Interviewer: The target is a DUF222 domain-containing protein from Thermoleophilia: MNRRRLAIYLNDHMAAATGAVELARRAANSNRGTPYGEALAELRTEIAEDRAALAAIMTQLGVGIDRARTTLAWGVEKLGRLKLNGQLTGYSPLSRLEEIEILELGVTGKLLLWQALRRAAPASIPESELQRLIERARSQRDRFERQRLKAAGEALAEPAPSDADT

The starting nanobody is: QVQLQESGGGLVQPGGSLRLSCAASGRISDIDLMSWFRQAPGKEREFVAVAVWKFGIIFYADSVQGRFTVSRDDAKNTVYLQMNSLKPEDTAVYYCAIQSLAGDDGDADYWGQGTQVTVSS

Predicted complex (target, then binder):
């Protein structure tokens, strides 16, 4: 096992996970009270749990977390959100669609991480725990996809006439 | 701020049991991980166990798998290490550690002072 490359790989994913937790938190907050809100809050909670699971794996493997990179990833996401909220258009149906897409890509990357660890470190991490994390990531990806398709319909379809309904 | 206080160490015969406690005070909702490490005289500190505080994943070192169990009591803000079938090679100072991951509330590690466990005839 190449420990130097393992540390780089795990820290790349930890930085990505840190940004994803912050983005998920803000997406859930921005959608509170909408049909998206409950699903995004549940997914945000699970993403944070899975980041903690990655940190626990790193602890078991003796791989330290690069706090400078994770702090930077958190800061970049925090600042990007401030620009969207305060500068041009505020939060829109397109913002919702794009945030959900980014989160789905992030969860897909997490799935690839768990599968890579199952291949590369099978003796170090119980197979049953990796399988559980894999199943969680697949469920999260499917749930984001359902939200994403709903958001795409709202953001990209022509507005319905409001007074045309009977 | 989280502060840790460990207890429950002592002298025990081979095959015996001990239960270590790590009492946390401060803001528990910011805790992501709880870990146990140990350091024997003349050796580097080694991993014993890690748990995700709010999620049911726990990993153990191979040398303690099946003999040691991590648990917690949320009402007392306390985590435990139940150590069964103790061996002389388990003799060490045991440390509790708690981590918060990066977020609005900060990103920090907290360590206890350590408690001595001695396994001998």
């Amino acid at each position: 096992m190449n420990r130097r490359r393992l540390a780089i790989y795990l820290n790349d994913h930890m930085a990505a996970a840190t940004g994803a937790v912050e983005l998920a938190r803000r997406a859930a907050n921005s959608n509170r009270g909408t049909p998206y809100g409950e699903a995004l809050a549940e997914l945000r909670t699970e993403i944070a749990e899975d980041r903690a699971a990655l940190a626990a794996i790193m602890t078991q493997l003796g791989v330290g977390i690069d706090r400078a990179r994770t702090t930077l990833a958190w800061g970049v996401e925090k600042l990007g959100r401030l620009k969207l909220n305060g500068q041009l258009t505020g939060y829109s149906p397109l913002s919702r669609l794009e945030e959900i897409e980014i989160l789905e890509l992030g969860v897909t990357g997490k799935l690839l991480l768990w599968q890579a660890l199952r291949r590369a470190a099978p003796a170090s991490i119980p197979e049953s725990e990796l399988q559980r994390l894999i199943e969680r990531a697949r469920s999260q990806r499917d749930r984001f996809e359902r939200q994403r398709l709903k958001a795409a319909g709202e953001a990209l379809a022509e507005p319905a006439p409001s007074d045309a309904d009977t | 701020q989280v502060q840790l206080q460990e207890s429950g160490g002592g002298l025990v015969q081979p095959g015996g049991s001990l239960r270590l406690s790590c009492a946390a005070s401060g803001r528990i909702s910011d805790i992501d991980l709880m870990s146990w490490f140990r350091q024997a005289p003349g050796k580097e500190r080694e991993f014993v166990a890690v748990a995700v505080w709010k999620f049911g994943i726990i990993f153990y070192a191979d040398s303690v798998q099946g003999r040691f169990t991590v648990s917690r009591d949320d009402a007392k803000n306390t985590v435990y290490l139940q150590m069964n079938s103790l061996k002389p090679e388990d003799t060490a100072v045991y440390y509790c550690a708690i981590q918060s991951l990066a977020g609005d509330d900060g990103d920090a590690d907290y360590w206890g002072q350590g408690t001595q466990v001695t396994v001998s005839s």

How does it sit?

Designer: Numbering each chain sequentially, the binder's L33, V50, F59 and L101 cover a helical patch around target A52, A55 and A56. CDR2 also reaches target R132, L133 and R136, while acidic CDR3 residues pair with target R25, R67 and K78. All structures and binding outcomes here are computed, not measured.

Interviewer: Could V50R+F55R+F59Y+S100D boost binding? V50 touches target A56 and T59, F55 meets target E49 and R136, F59 spans target A56, I57, Q60, I125, P126 and E129, and S100 grazes target R67.

Designer: No, predicted binding falls sharply, and no reliable pose emerges. Arginine may be too large and charged for position 50, though any edit could be responsible.

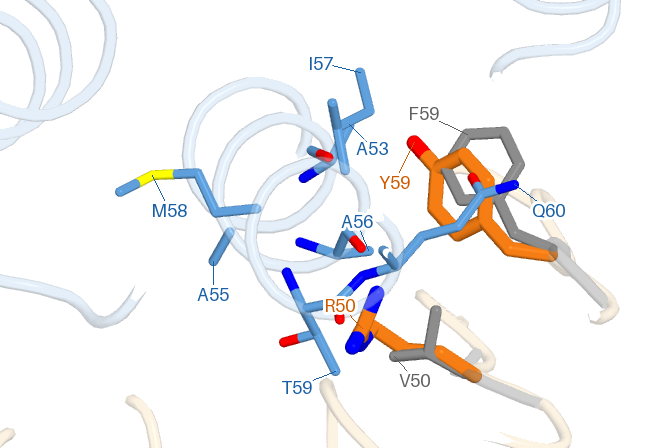
F59Y and V50R on the earlier pose near target A56, T59 and Q60, with old side chains gray, new ones orange and target residues blue. Each close-up shows one of several predicted models, with close polar atoms joined by dashes; the discussion ignores those that don't recur across predictions.

Interviewer: Before I order F59L+L101R+A102T+G103N, does it hurt? Besides F59's patch, L101 covers target R51, A52 and A55, A102's backbone hydrogen-bonds to R51, and G103 brushes target W74.

Designer: Yes, modelled binding suffers badly. The pose shifts, the smaller L59 misses target I125 and E129, and R101 approaches target R44, probably repelling it. Binder positions 102 and 103 lose contact, and D104's salt bridges break.

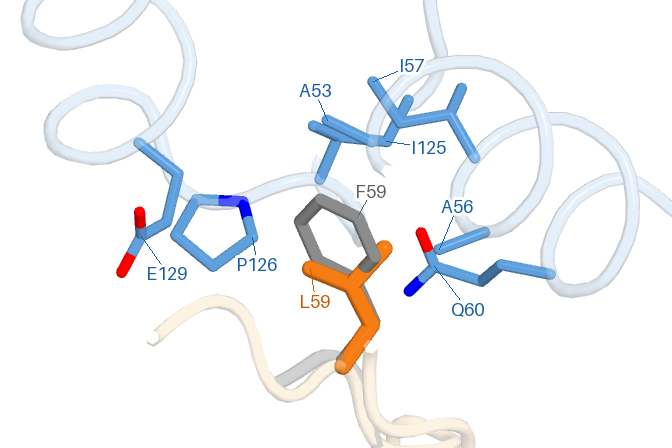
F59L with target A56, I57, Q60, I125, P126 and E129.

Interviewer: Up, down or flat for V50S+G56Q? V50 rests on target A56 and T59, and G56's backbone hydrogen-bonds to target R132.

Designer: Far down in the prediction, with no dependable placement. Serine offers less nonpolar surface, and the loop may need glycine's backbone freedom.

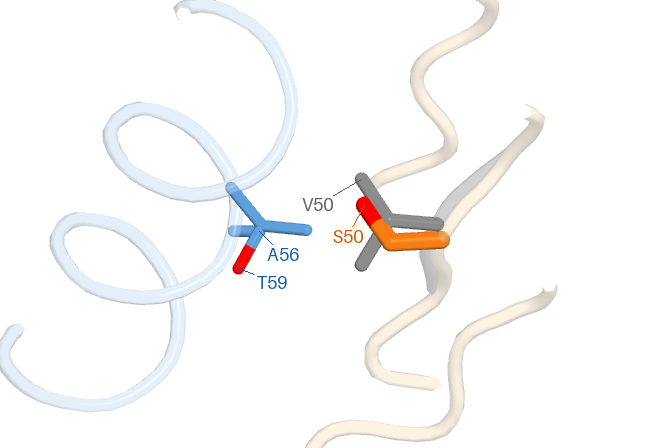
V50S with target A56 and T59.

Interviewer: Could D32N+I57V+G103N+D109T help? D32 and G103 skim target A52 and W74 respectively, binder I57 contacts target L133, and D109 pairs with target R67.

Designer: No, expected binding drops steeply and the pose is uncertain. Shortening residue 57 and removing charges might both contribute.

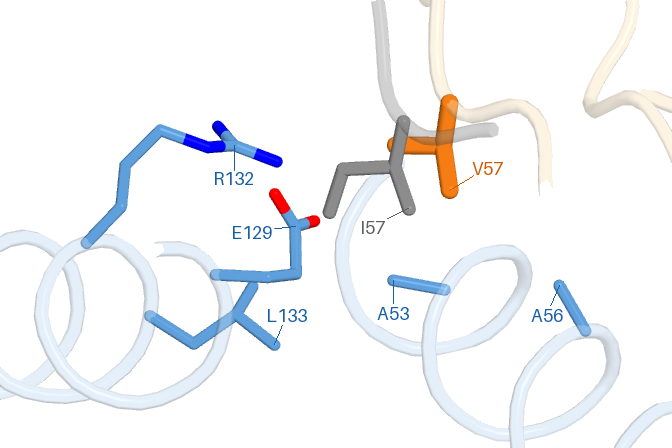
I57V with target E129, R132 and L133.

Interviewer: Does F55D+D109Y hurt? F55 lies against target E49 and R136, and D109 has that salt bridge.

Designer: No, it computes as essentially neutral. D55 bridges to target R132 and R136 but sits near the like-charged E49, while Y109 makes no lasting contact. Gains and losses may cancel.

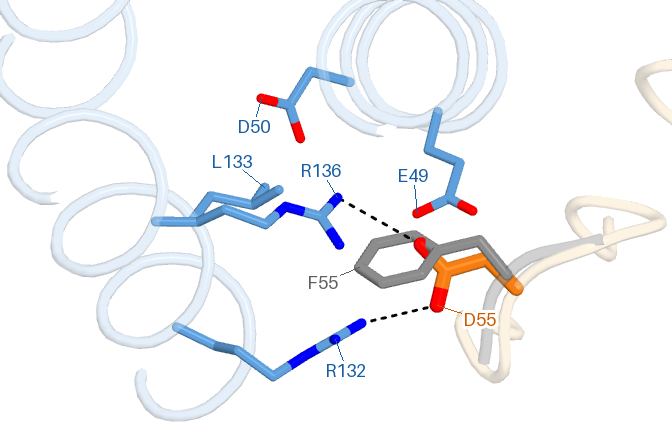
F55D with target E49, R132 and R136.

Interviewer: Which way for S35T+F55W+G103N+D109E? S35 just reaches target T59, and the others meet target E49 and R136, W74, and R67, respectively.

Designer: Sharply down, by prediction. Tryptophan might crowd position 55, but without a trustworthy pose the cause stays open.

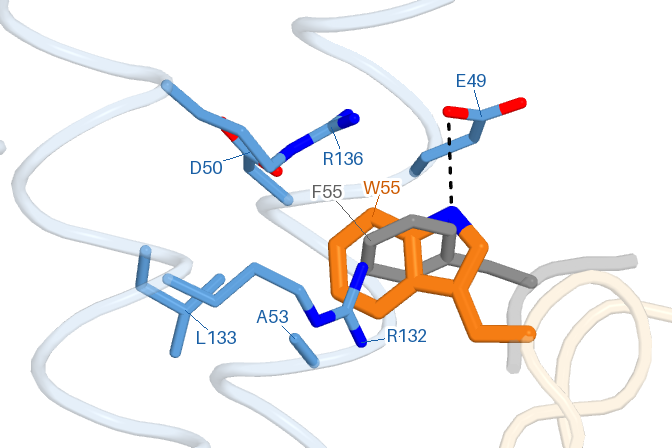
F55W with target E49, R132 and R136.

Interviewer: Could S35Y+F55K+G56L+D104S strengthen binding? The first three touch target T59, E49 and R136, and R132, respectively. D104 pairs with target R25 and K78, close to E22.

Designer: No, modelled binding is much weaker, with no settled arrangement. Lysine could repel the target's arginines, among other possibilities.

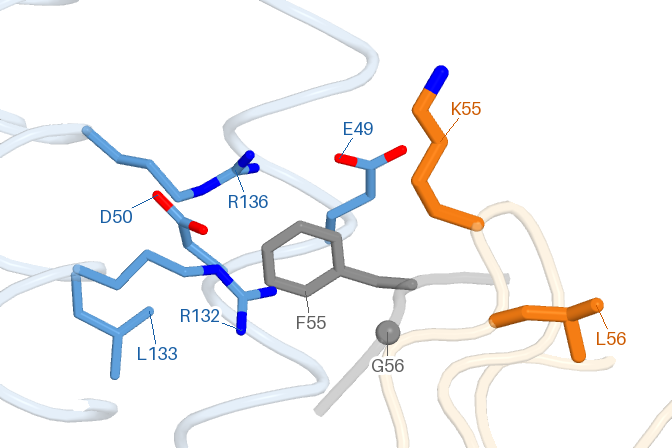
F55K and G56L with target E49, R132 and R136.

Interviewer: Would L33S+A102G do harm? L33 covers target A52, A55 and A56, and A102 bonds to target R51.

Designer: Yes, the predicted loss is large, and no convincing pose remains. Serine probably leaves those alanines poorly covered, and glycine may loosen CDR3.

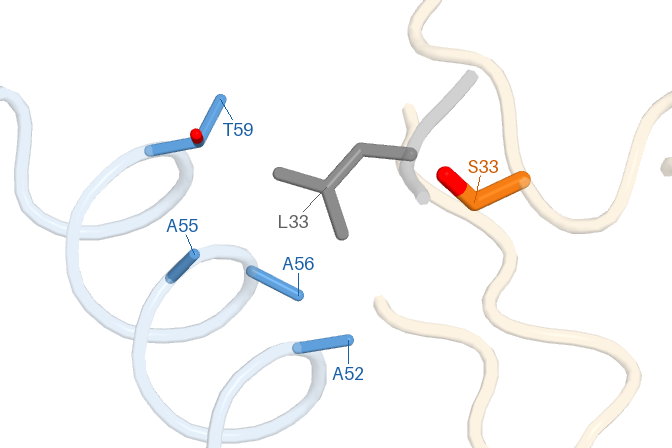
L33S on the earlier pose, with target A52, A55 and A56.

Interviewer: Up, down or flat for F55I+I57L? F55 contacts target E49 and R136, and binder I57 contacts target L133.

Designer: Up in the prediction, so both edits enter the baseline. I55 keeps those partners and adds a backbone hydrogen bond to target R132. L57 reaches target E129 and R132 as well as L133, and binder V52 gains target A53. The reshaped pair probably fits better against the carbon stems of those charged side chains.

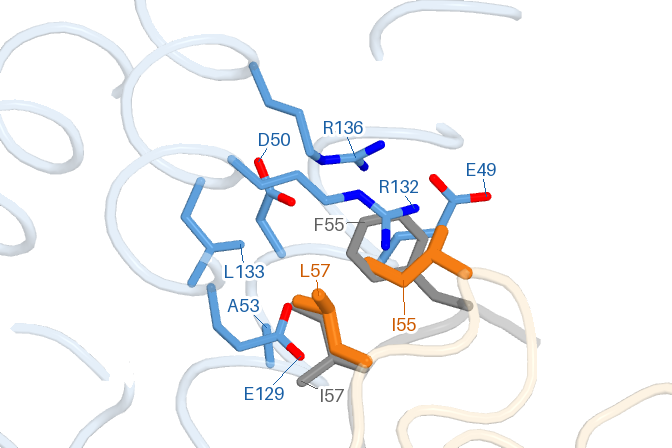
F55I and I57L with target E49, E129, R132, L133 and R136.

Interviewer: Could L33K+I58F improve on that? L33 sits on the target's alanines, and I58 grazes target E129.

Designer: No, computed binding declines. K33 hydrogen-bonds to target T59 but leaves A52, and F58 finds no steady partner. A charge probably suits this nonpolar patch poorly.

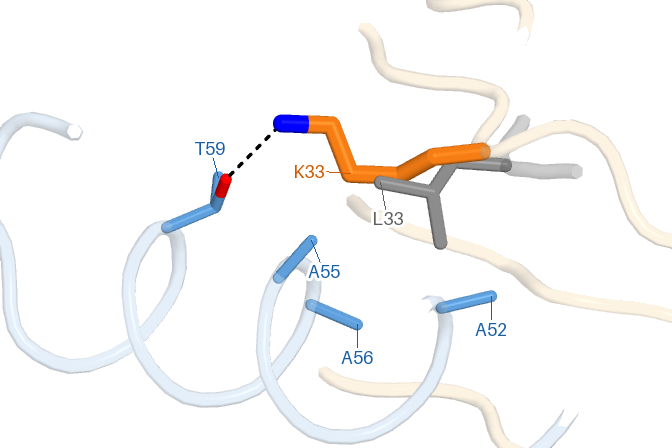
L33K with target A52, A55, A56 and T59.

Interviewer: Does D32Y+I55W+G56E+G103D hurt? D32 touches target A52, and I55 meets target E49, R132 and R136. G56 now only brushes R132, and G103 is free.

Designer: Yes, heavily, in the model. Y32 and W55 lack stable contacts, E56 and D103 merely graze the target, and L57 loses target R132 and L133. Added bulk may dislodge CDR2.

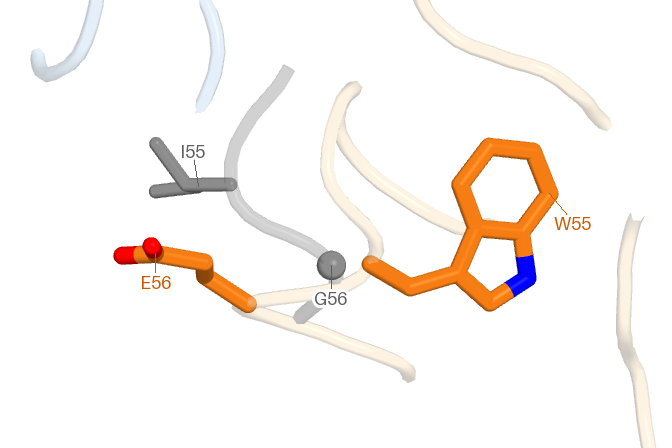
I55W and G56E, with the old binder laid onto the new pose and no target residue close enough to draw.

Interviewer: Which direction for S100I+L101F+G103P+A108S? Only L101 holds the target steadily, against R51 and A52, with a backbone hydrogen bond to R51.

Designer: Predicted binding goes up, and all four join the baseline. F101 covers target R51, A52 and A55, although the hydrogen bond goes, as does binder D107's salt bridge to target R67. P103 skims target E22, while I100 and S108 stay free. The broader ring and a stiffer loop may help, but neither is isolated.

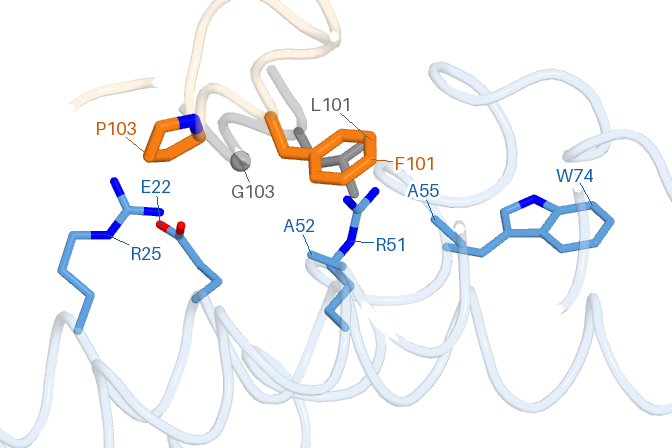
L101F and G103P with target E22, R51, A52 and A55.

Interviewer: Could L33E+I55M+L57I+F59W raise affinity? L33 covers the alanines, I55 and L57 share target R132 and its surroundings, and F59 holds its broad patch.

Designer: No, expected affinity falls. M55 and W59 keep their partners, but binder I57 trades target E129, R132 and L133 for A53. E33 hydrogen-bonds to target T59 yet abandons A52 and A55. Lost packing at 33 and 57 is the likely cost.

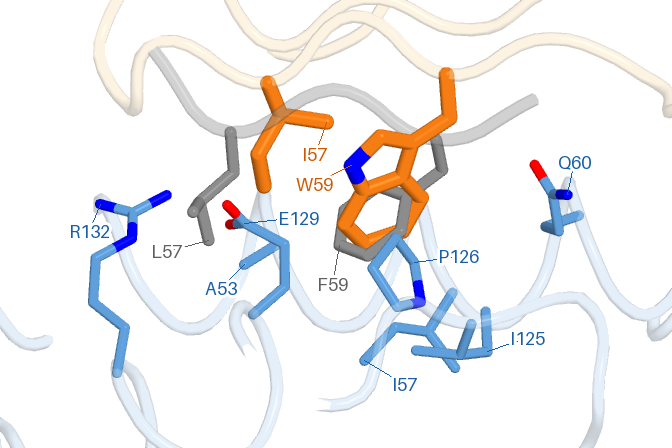
F59W and L57I with target Q60, P126, E129 and R132.

Interviewer: Is K54S+D104G harmful? K54 leans on target E49, and D104 sits near the like-charged target E22.

Designer: No, it is about neutral in the model, so the baseline stays. S54 still touches E49, and G104's backbone hydrogen-bonds to target E22 and K78. Small losses elsewhere, including binder L33 leaving target A52, may offset that.

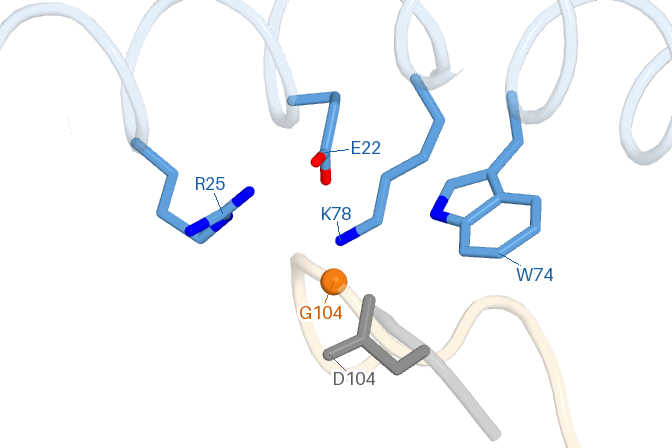
D104G with target E22, R25, W74 and K78.

Interviewer: Up, down or flat for G56E+F101W? G56 brushes target R132, and F101 covers target R51, A52 and A55.

Designer: Down, as computed. E56 still only brushes R132, binder L57 loses it, and W101 moves to target V21 and W74. Tryptophan may be too big for phenylalanine's place.

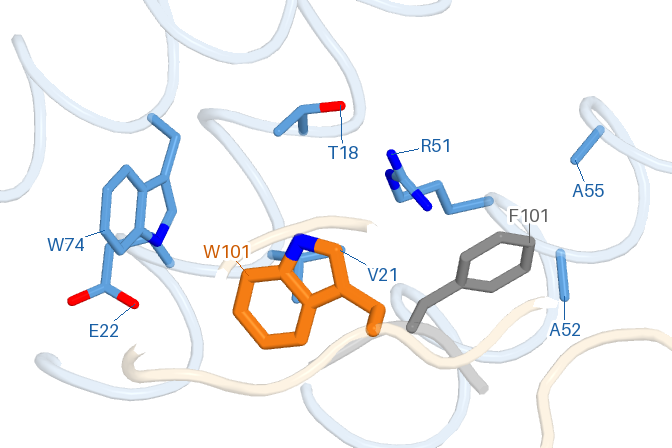
F101W with target V21, R51, A52, A55 and W74.

Interviewer: Could K54S+A102D boost binding? K54 touches target E49, and A102 now has no lasting partner.

Designer: No, predicted binding stays level. S54 retains E49, and D102 just reaches target W74. Both level results with K54S suggest that lysine's charge is dispensable.

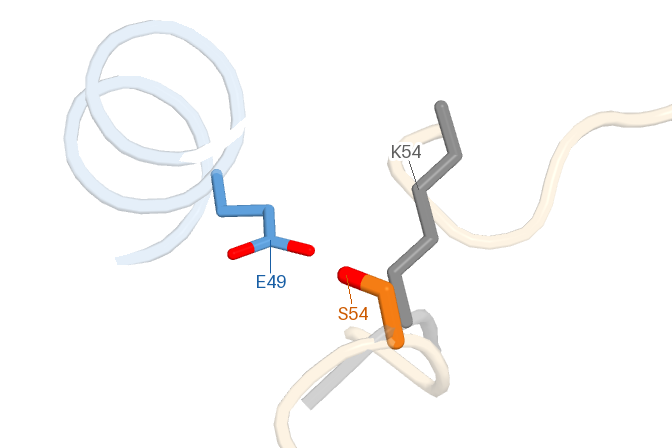
K54S with target E49.

Interviewer: Which design comes out best?

Designer: The baseline carrying F55I+I57L+S100I+L101F+G103P+A108S, with a confidently modelled interface and better predicted binding than the start: QVQLQESGGGLVQPGGSLRLSCAASGRISDIDLMSWFRQAPGKEREFVAVAVWKIGLIFYADSVQGRFTVSRDDAKNTVYLQMNSLKPEDTAVYYCAIQIFAPDDGDSDYWGQGTQVTVSS

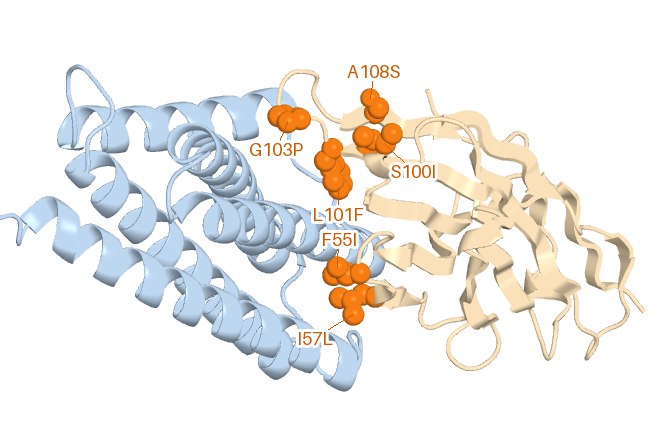
The final complex, with the target pale blue, the binder pale orange and side chains differing from the start as orange spheres.

Interviewer: What does this target want from a binder?

Designer: The predictions favor well-fitted nonpolar side chains. Binder L33, V50, V52 and F101 cover the target's alanine-rich helix, F47 meets target T59 and Q60, and F59 spans from target A56 to P126 and E129. I55 and L57 provide medium-sized aliphatic packing around target R132, L133 and R136, though aspartate at 55 appears tolerable. Positions 54, 102 and 104 seem more permissive, and the starting CDR3 salt bridges appear unnecessary.

The predictions disfavor polar or charged residues at 33 and 50, positive charge or tryptophan at 55 and 101, shorter or beta-branched residues at 57, and replacing G56 or F59. Every variant combines edits, so these preferences remain inferences.